The binder, a nanobody, covers a surface of the small ubiquitin-related modifier (SUMO) from Digenea where a β-strand runs beside an α-helix. Hydrophobic side chains lie between the two, bordered by charged residues, most of them basic.

Target sequence: MADSANKEAPSEHINIKVQGQEGSIIHFKIRKNTPLRKLMLAYCERLGLKQPSVRFIFDGNSVHETDTPASLEMEENDTIEVFQTQTGGL

Starting nanobody sequence: EVQLVESGGGVVQPGGSLRLSCAASGFVGYIGIDYWYRQAAGIERELIASILDEEVELYVDSVKGRFTISRDNSENTMYLQMNSLRAEDTGLYYCAALVGRSPYGFELYWGQGTLVTVSS

In silico complex, binder last:
């Protein structure tokens, strides 16, 4: 379903920074109730990374695909850190 | 066959605005991720913005706050609204779409590019 714009009570958007190990920053605008798997997918496709080869960390904890900005209680301009694993696999 | 056609490029003064369009046709197994890239002379093509299902927008630092990506699924068209244009924004702008139905069946399709020139 690609018709989310027709919802009666739209969720708030939040700007999130995603910072790579080299210090690069990618800015995301995402709804607070959107699963972060979509952010992870968009980030990894940008870099040609396979998702199993990276870890997303917020506030010292792993970000899971079913987490949302709301469930993690993220605030405007919070940062998710990305680390590549040594054994990324397929 | 998948086709992407960009339009809306042109010559504009610094501080000006342009809106680029990318019309898509021929998609099979589309997964809802679209991209804008740009290429300045002598430089590799760089991703500047992306949109997933109208739910997630991605921007690189150099365009954040000035460019807005959007998508009209009823018209199968993606847009890039470019405001506060600067001379360094000059280049060929390409839209791209990721097509497929699985993580390993994806292909990236490109448009032909539309030229944006920002000069005083």
């Amino acid at each position: 379903m690609a018709d989310s714009a027709n919802k009666e009570a739209p969720s708030e958007h939040i700007n999130i920074k995603v910072q790579g190990q080299e210090g690069s920053i990618i800015h995301f605008k995402i709804r607070k109730n959107t699963p972060l798997r979509k952010l992870m997918l968009a980030y990894c496709e940008r870099l040609g990374l396979k998702q199993p080869s990276v870890r997303f960390i917020f506030d010292g904890n792993s970000v899971h695909e079913t987490d949302t900005p709301a469930s993690l209680e993220m605030e405007e301009n919070d940062t998710i850190e990305v680390f590549q694993t040594q054994t990324g696999g397929l | 066959e998948v086709q992407l056609v960009e339009s809306g490029g042109g010559v504009v003064q610094p501080g000006g605005s342009l809106r680029l369009s990318c019309a898509a046709s021929g998609f099979v197994g589309y997964i809802g991720i679209d991209y804008w890239y740009r290429q300045a002379a002598g430089i590799e093509r760089e991703l500047i913005a992306s949109i997933l299902d109208e739910e997630v927008e991605l921007y690189v630092d150099s365009v954040k706050g000035r460019f807005t990506i959007s998508r009209d699924n009823s018209e199968n068209t993606m847009y890039l609204q470019m405001n506060s244009l600067r001379a360094e924004d000059t280049g060929l702008y390409y839209c791209a779409a990721l097509v497929g139905r699985s993580p390993y069946g994806f292909e990236l399709y490109w448009g032909q590019g539309t030229l944006v020139t920002v000069s005083s």

Residues are numbered sequentially along each chain, not by an antibody scheme. All structures and effects on binding described here are computed predictions, not measurements. Each mutant is made from, and compared with, the parent sequence, meaning the best design up to that point.

## Mutant 1: Y59Q

Tyr59, in the binder's CDR2 loop, forms a backbone-to-backbone hydrogen bond with target His27. With glutamine here, the nanobody is predicted to bind much more weakly. No reliable binding mode emerges. Glutamine has the same backbone groups, so that hydrogen bond alone does not explain the result.

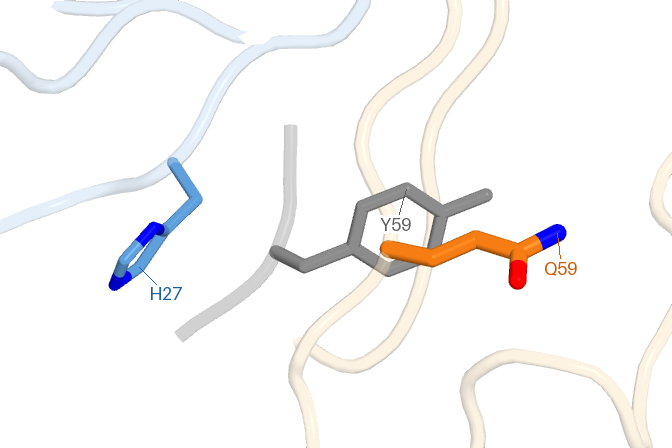
Y59Q beside target His27, with the old side chain in gray, the new one in orange and the target in blue. Throughout, dashed lines are the polar contacts of just the one model drawn; only those that persist from model to model count as bonds in the text.

## Mutant 2: Y59L

Leucine, a hydrophobic residue, replaces the same tyrosine opposite target His27. The calculation strongly disfavors the change and cannot place the nanobody with confidence. Hydrophobicity alone appears not to substitute for the tyrosine ring.

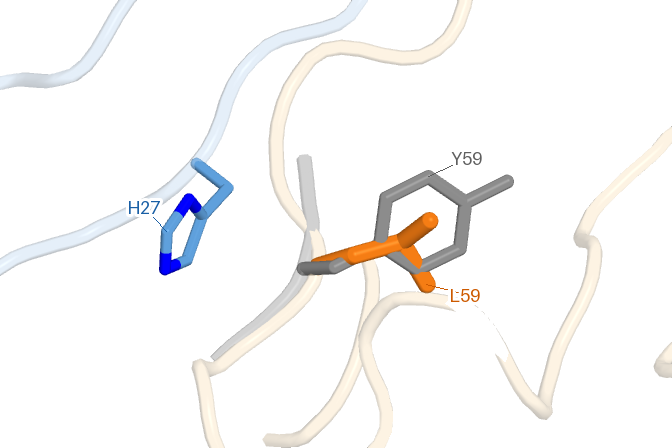
Y59L near target His27, with the mutant laid onto the parent's pose.

## Mutant 3: L58Y

Binder Leu58 in CDR2, which rests against target Ile26, Phe28, Ala42 and Arg46, becomes tyrosine. This mutant scores far below the parent sequence. Its position on the target is uncertain, but a large, rigid ring may fit poorly between strand and helix.

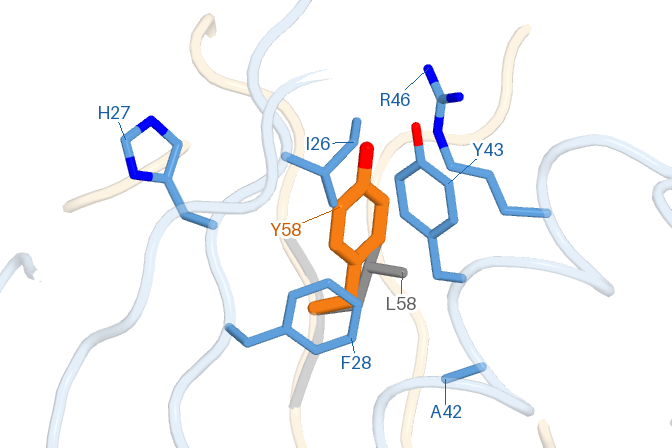
L58Y laid onto the parent's pose, among target Ile26, Phe28, Ala42 and Arg46.

## Mutant 4: Y59A

Alanine trims binder Tyr59, the backbone partner of target His27, to a methyl side chain. Predicted binding is much weaker, and the model finds no dependable arrangement of the complex. The ring may help hold CDR2 in a shape that pairs with the target strand.

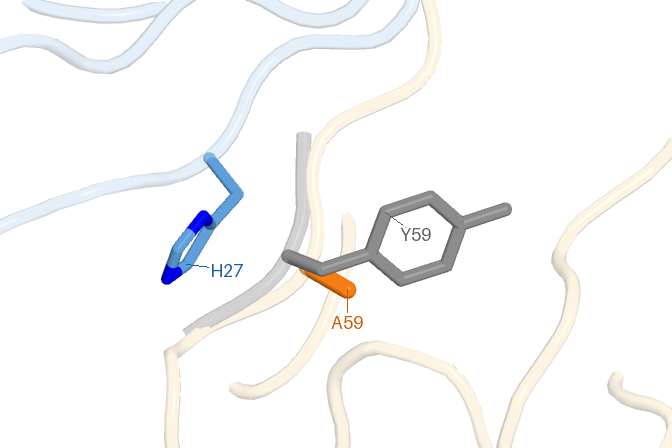
Y59A superimposed on the parent's pose, next to target His27.

## Mutant 5: L98K

Leu98 in the binder's CDR3 lies against Glu45 of the target helix and is changed to lysine. The mutant is predicted to bind much more tightly and becomes the parent sequence. Lys98 forms a salt bridge with Glu45, probably a better match for a carboxylate than a nonpolar neighbor. Hydrogen bonds also appear from binder Tyr35, Glu55 and the Leu47 backbone to target Glu45, Thr34 and Arg46, respectively, while Glu55 stops packing against target Lys38.

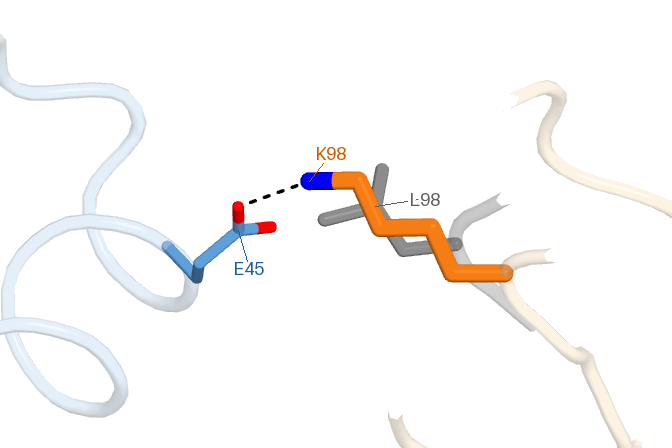
L98K with target Glu45.

## Mutant 6: K98L/L108K

Binder Lys98, paired with target Glu45, reverts to leucine, while Leu108, a CDR3 residue without a consistent target contact, becomes lysine. The pair is strongly disfavored by the calculation. Lys108 takes over the salt bridge and Leu98 again rests on Glu45, while binder Asp61 loses its packing against target His27. The position of the positive charge therefore seems to matter as well as its presence.

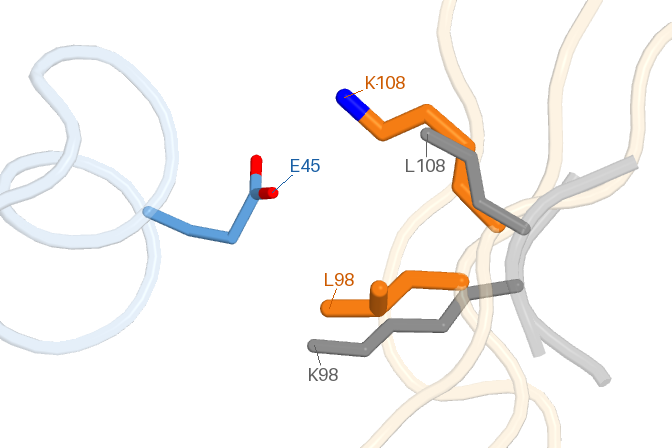
K98L/L108K with target Glu45.

## Mutant 7: D53Y/L58D

Two CDR2 residues change: Asp53, which forms a salt bridge with target Lys38, and Leu58, which contacts target Ile26, Phe28, Ala42 and Arg46. The result scores far below the parent sequence. Tyr53 lies along target Lys38, Leu41 and Ala42 and hydrogen-bonds to Glu45. Asp58 pairs with Arg46 and still touches Phe28, but leaves Ile26 and Ala42. Losing the Lys38 bridge and placing a charge in a hydrophobic patch could both be costly, and their effects cannot be separated here.

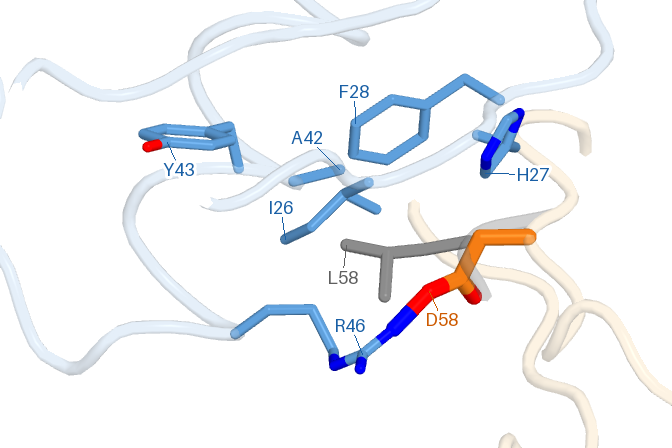
L58D among target Ile26, Phe28, Ala42 and Arg46.

## Mutant 8: Y59L

Leucine again replaces binder Tyr59 across from target His27, now with Lys98 present. The mutant is predicted to bind much more weakly and has no trustworthy pose. The CDR3 salt bridge apparently cannot make up for the missing tyrosine.

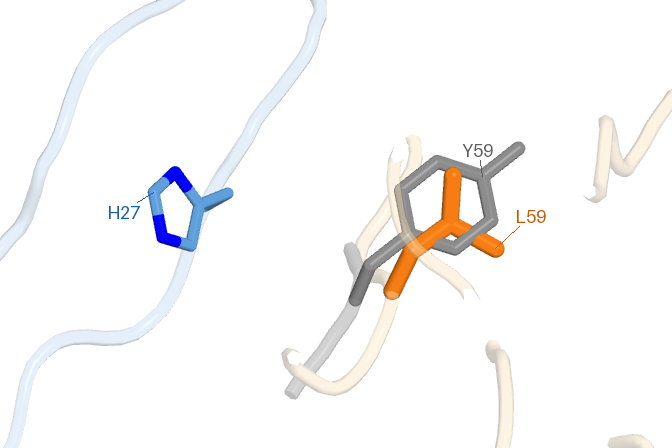
Y59L beside target His27.

## Mutant 9: E55L

Glu55 in CDR2, which hydrogen-bonds to target Thr34 and forms a salt bridge with Lys38, becomes leucine. The mutant scores below the parent sequence. Leu55 leans on Lys38 but can make neither polar interaction, which likely accounts for the decline. The backbone hydrogen bond from binder Leu47 to target Arg46 also disappears.

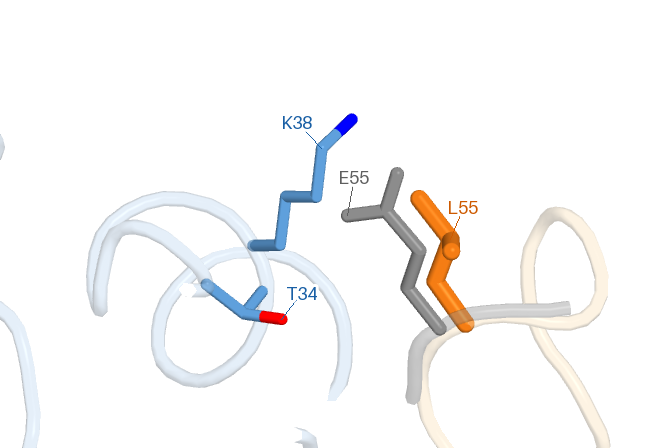
E55L with target Thr34 and Lys38.

## Mutant 10: Y59T

Threonine, a residue common in β-strands, replaces binder Tyr59 where it pairs with target His27. The calculation strongly disfavors it. Thr59 keeps the backbone hydrogen bond, although binder Leu47 loses its own to target Arg46. This suggests a role for the tyrosine side chain that its target contacts do not reveal.

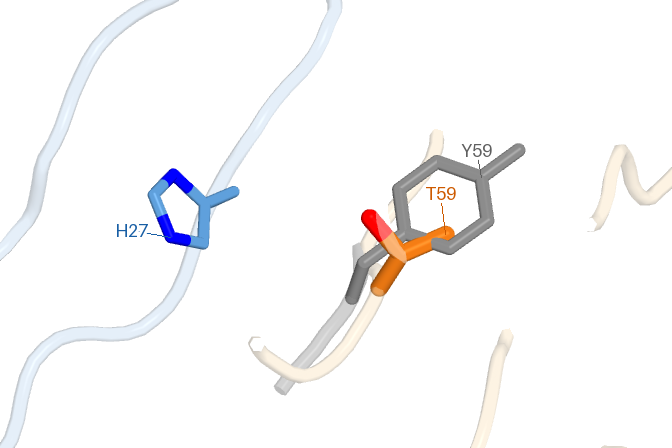
Y59T beside target His27.

## Mutant 11: V56I/E57K

In CDR2, Val56 nestles against target Phe28, Ile30 and Lys38, while Glu57 touches target Lys29 and pairs with its backbone. With isoleucine and lysine in their places, predicted binding is much weaker. Ile56 keeps those contacts and adds target Thr34, whereas Lys57 retains only the backbone bond. Repulsion from Lys29 is a plausible cause, but so is crowding by the larger isoleucine.

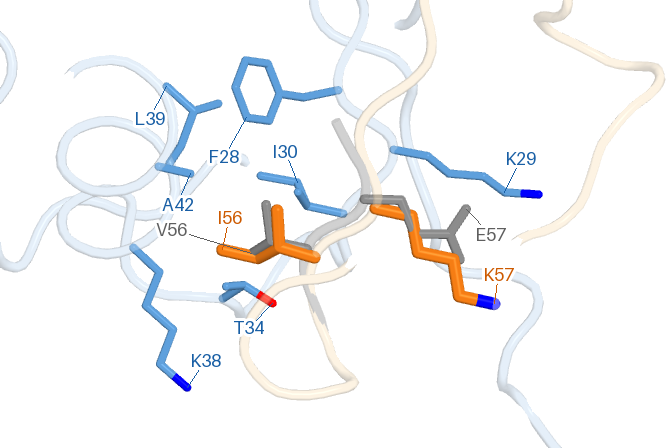
V56I/E57K with target Phe28, Lys29, Ile30, Thr34 and Lys38.

## Mutant 12: Y59E

Glutamate brings a negative charge to binder position 59, whose backbone bonds to target His27. The mutant scores far below the parent sequence, and its placement is unresolved. As with the other replacements here, loss of the aromatic ring is the likely cause.

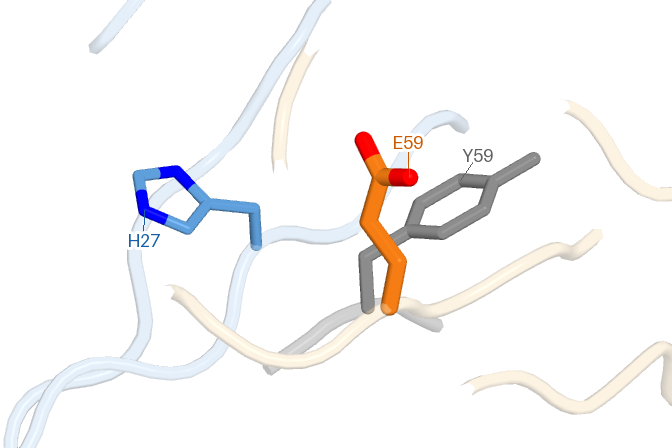
Y59E beside target His27.

## Mutant 13: L52I

Leu52 in CDR2, which touches target Lys38, is exchanged for its isomer isoleucine. The change is favored by the calculation and joins L98K in the parent sequence. Ile52 only grazes target Lys38 and Ala42, while a salt bridge appears between binder framework Glu46 and target Arg46. The local contacts do not explain the gain, though β-branching may subtly alter how the nanobody sits.

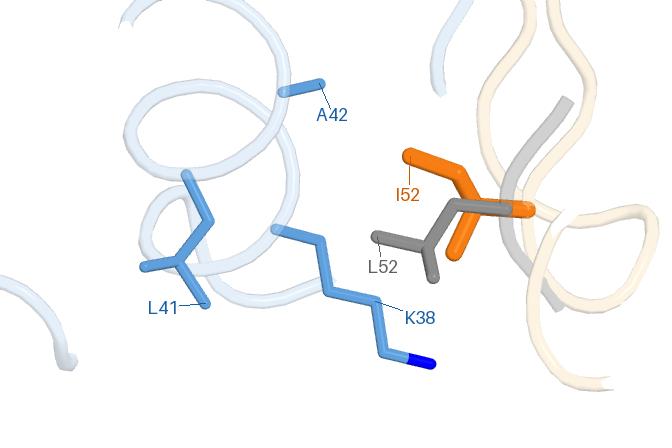
L52I with target Lys38, Leu41 and Ala42.

## Mutant 14: D53M

Methionine replaces binder Asp53, a salt-bridge partner of target Lys38. This mutant is predicted to bind much more weakly. Met53 makes no lasting contact with the target, and polar links from other binder residues to target Arg31 and Arg46 are lost. A negative charge facing Lys38 appears to help anchor the loop.

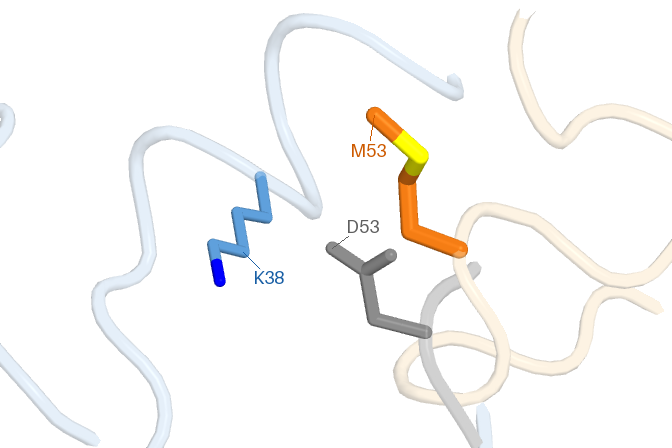
D53M with target Lys38.

## Mutant 15: D53W/L58Y

Aromatic residues replace binder Asp53, paired with target Lys38, and Leu58, now in contact with target Ile26, Phe28 and Ala42. The combination scores far below the parent sequence. Trp53 rests on target Lys38 and Leu41, and Tyr58 on Ile26, Phe28 and Arg46, while binder Glu46 and Leu47 lose their hold on Arg46. Both changes may contribute, since removing Asp53 and introducing Tyr58 are each disfavored alone.

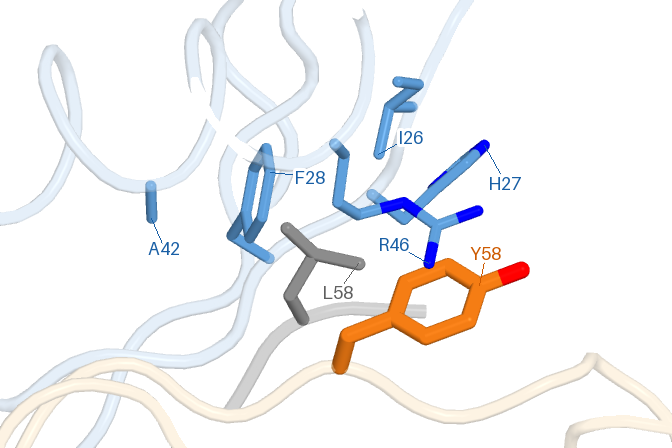
L58Y among target Ile26, Phe28, Ala42 and Arg46.

## Mutant 16: E55D/L58M

Binder Glu55, which now bonds to the backbone of target Arg31, touches Thr34 and pairs with Lys38, is shortened to aspartate. Binder Leu58, against target Ile26, Phe28 and Ala42, becomes methionine. The mutant is predicted to bind more tightly, and both changes are kept. Asp55 retains those contacts and adds a salt bridge with Arg31, which also gains a backbone hydrogen bond from binder Glu54. Met58 touches Ile26, Phe28 and Arg46. The gain may come from the extra charge pair, methionine's flexible fit, or both.

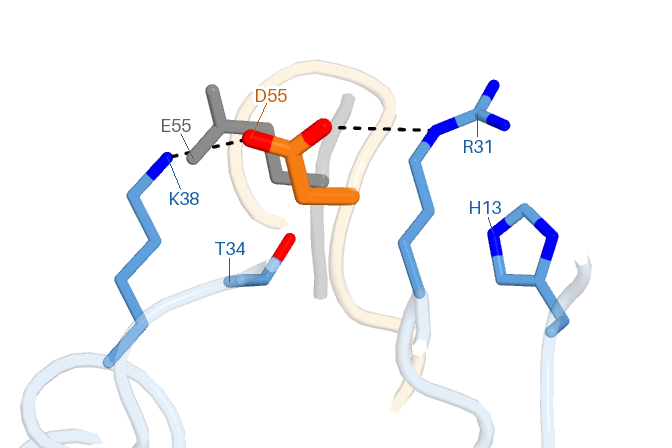
E55D with target His13, Arg31, Thr34 and Lys38.

## The final design and the target's preferences

The best design carries L52I/E55D/L58M/L98K. It scores far above the starting nanobody, and its interface is modelled with confidence.

Final sequence: EVQLVESGGGVVQPGGSLRLSCAASGFVGYIGIDYWYRQAAGIERELIASIIDEDVEMYVDSVKGRFTISRDNSENTMYLQMNSLRAEDTGLYYCAAKVGRSPYGFELYWGQGTLVTVSS

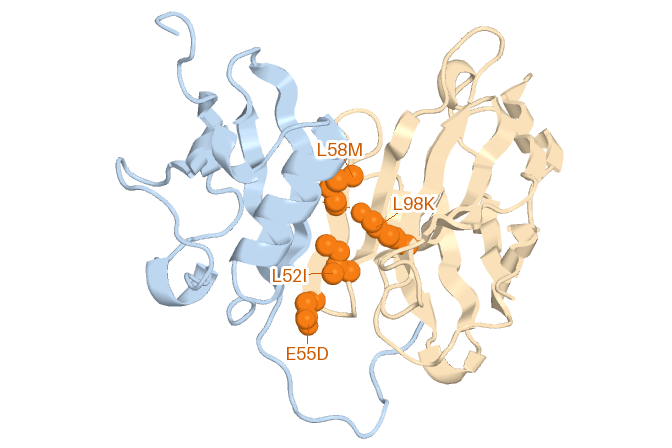
The final complex, with the target in pale blue, the binder in pale orange and side chains that differ from the start as orange spheres.

The predictions favor a binder whose CDR2 backbone, at positions 55, 57 and 59, pairs with target Arg31, Lys29 and His27. Binder Val56 and a nonaromatic hydrophobic residue at 58, leucine or methionine, cover the patch around target Phe28. Isoleucine is preferred to leucine at 52, and tyrosine to every alternative tried at 59.

Around this core, the calculation favors complementary charges: binder Asp53 and an acidic residue at 55 toward target Lys38, with Asp55 also reaching Arg31, binder Glu46 toward target Arg46, and binder Lys98 toward target Glu45. It argues against replacing Tyr59, putting tyrosine at 58, or trading the acids at 53 and 55 for hydrophobic residues. Aspartate at 58, V56I/E57K and moving the lysine from 98 to 108 are also disfavored, although that evidence comes only from paired changes.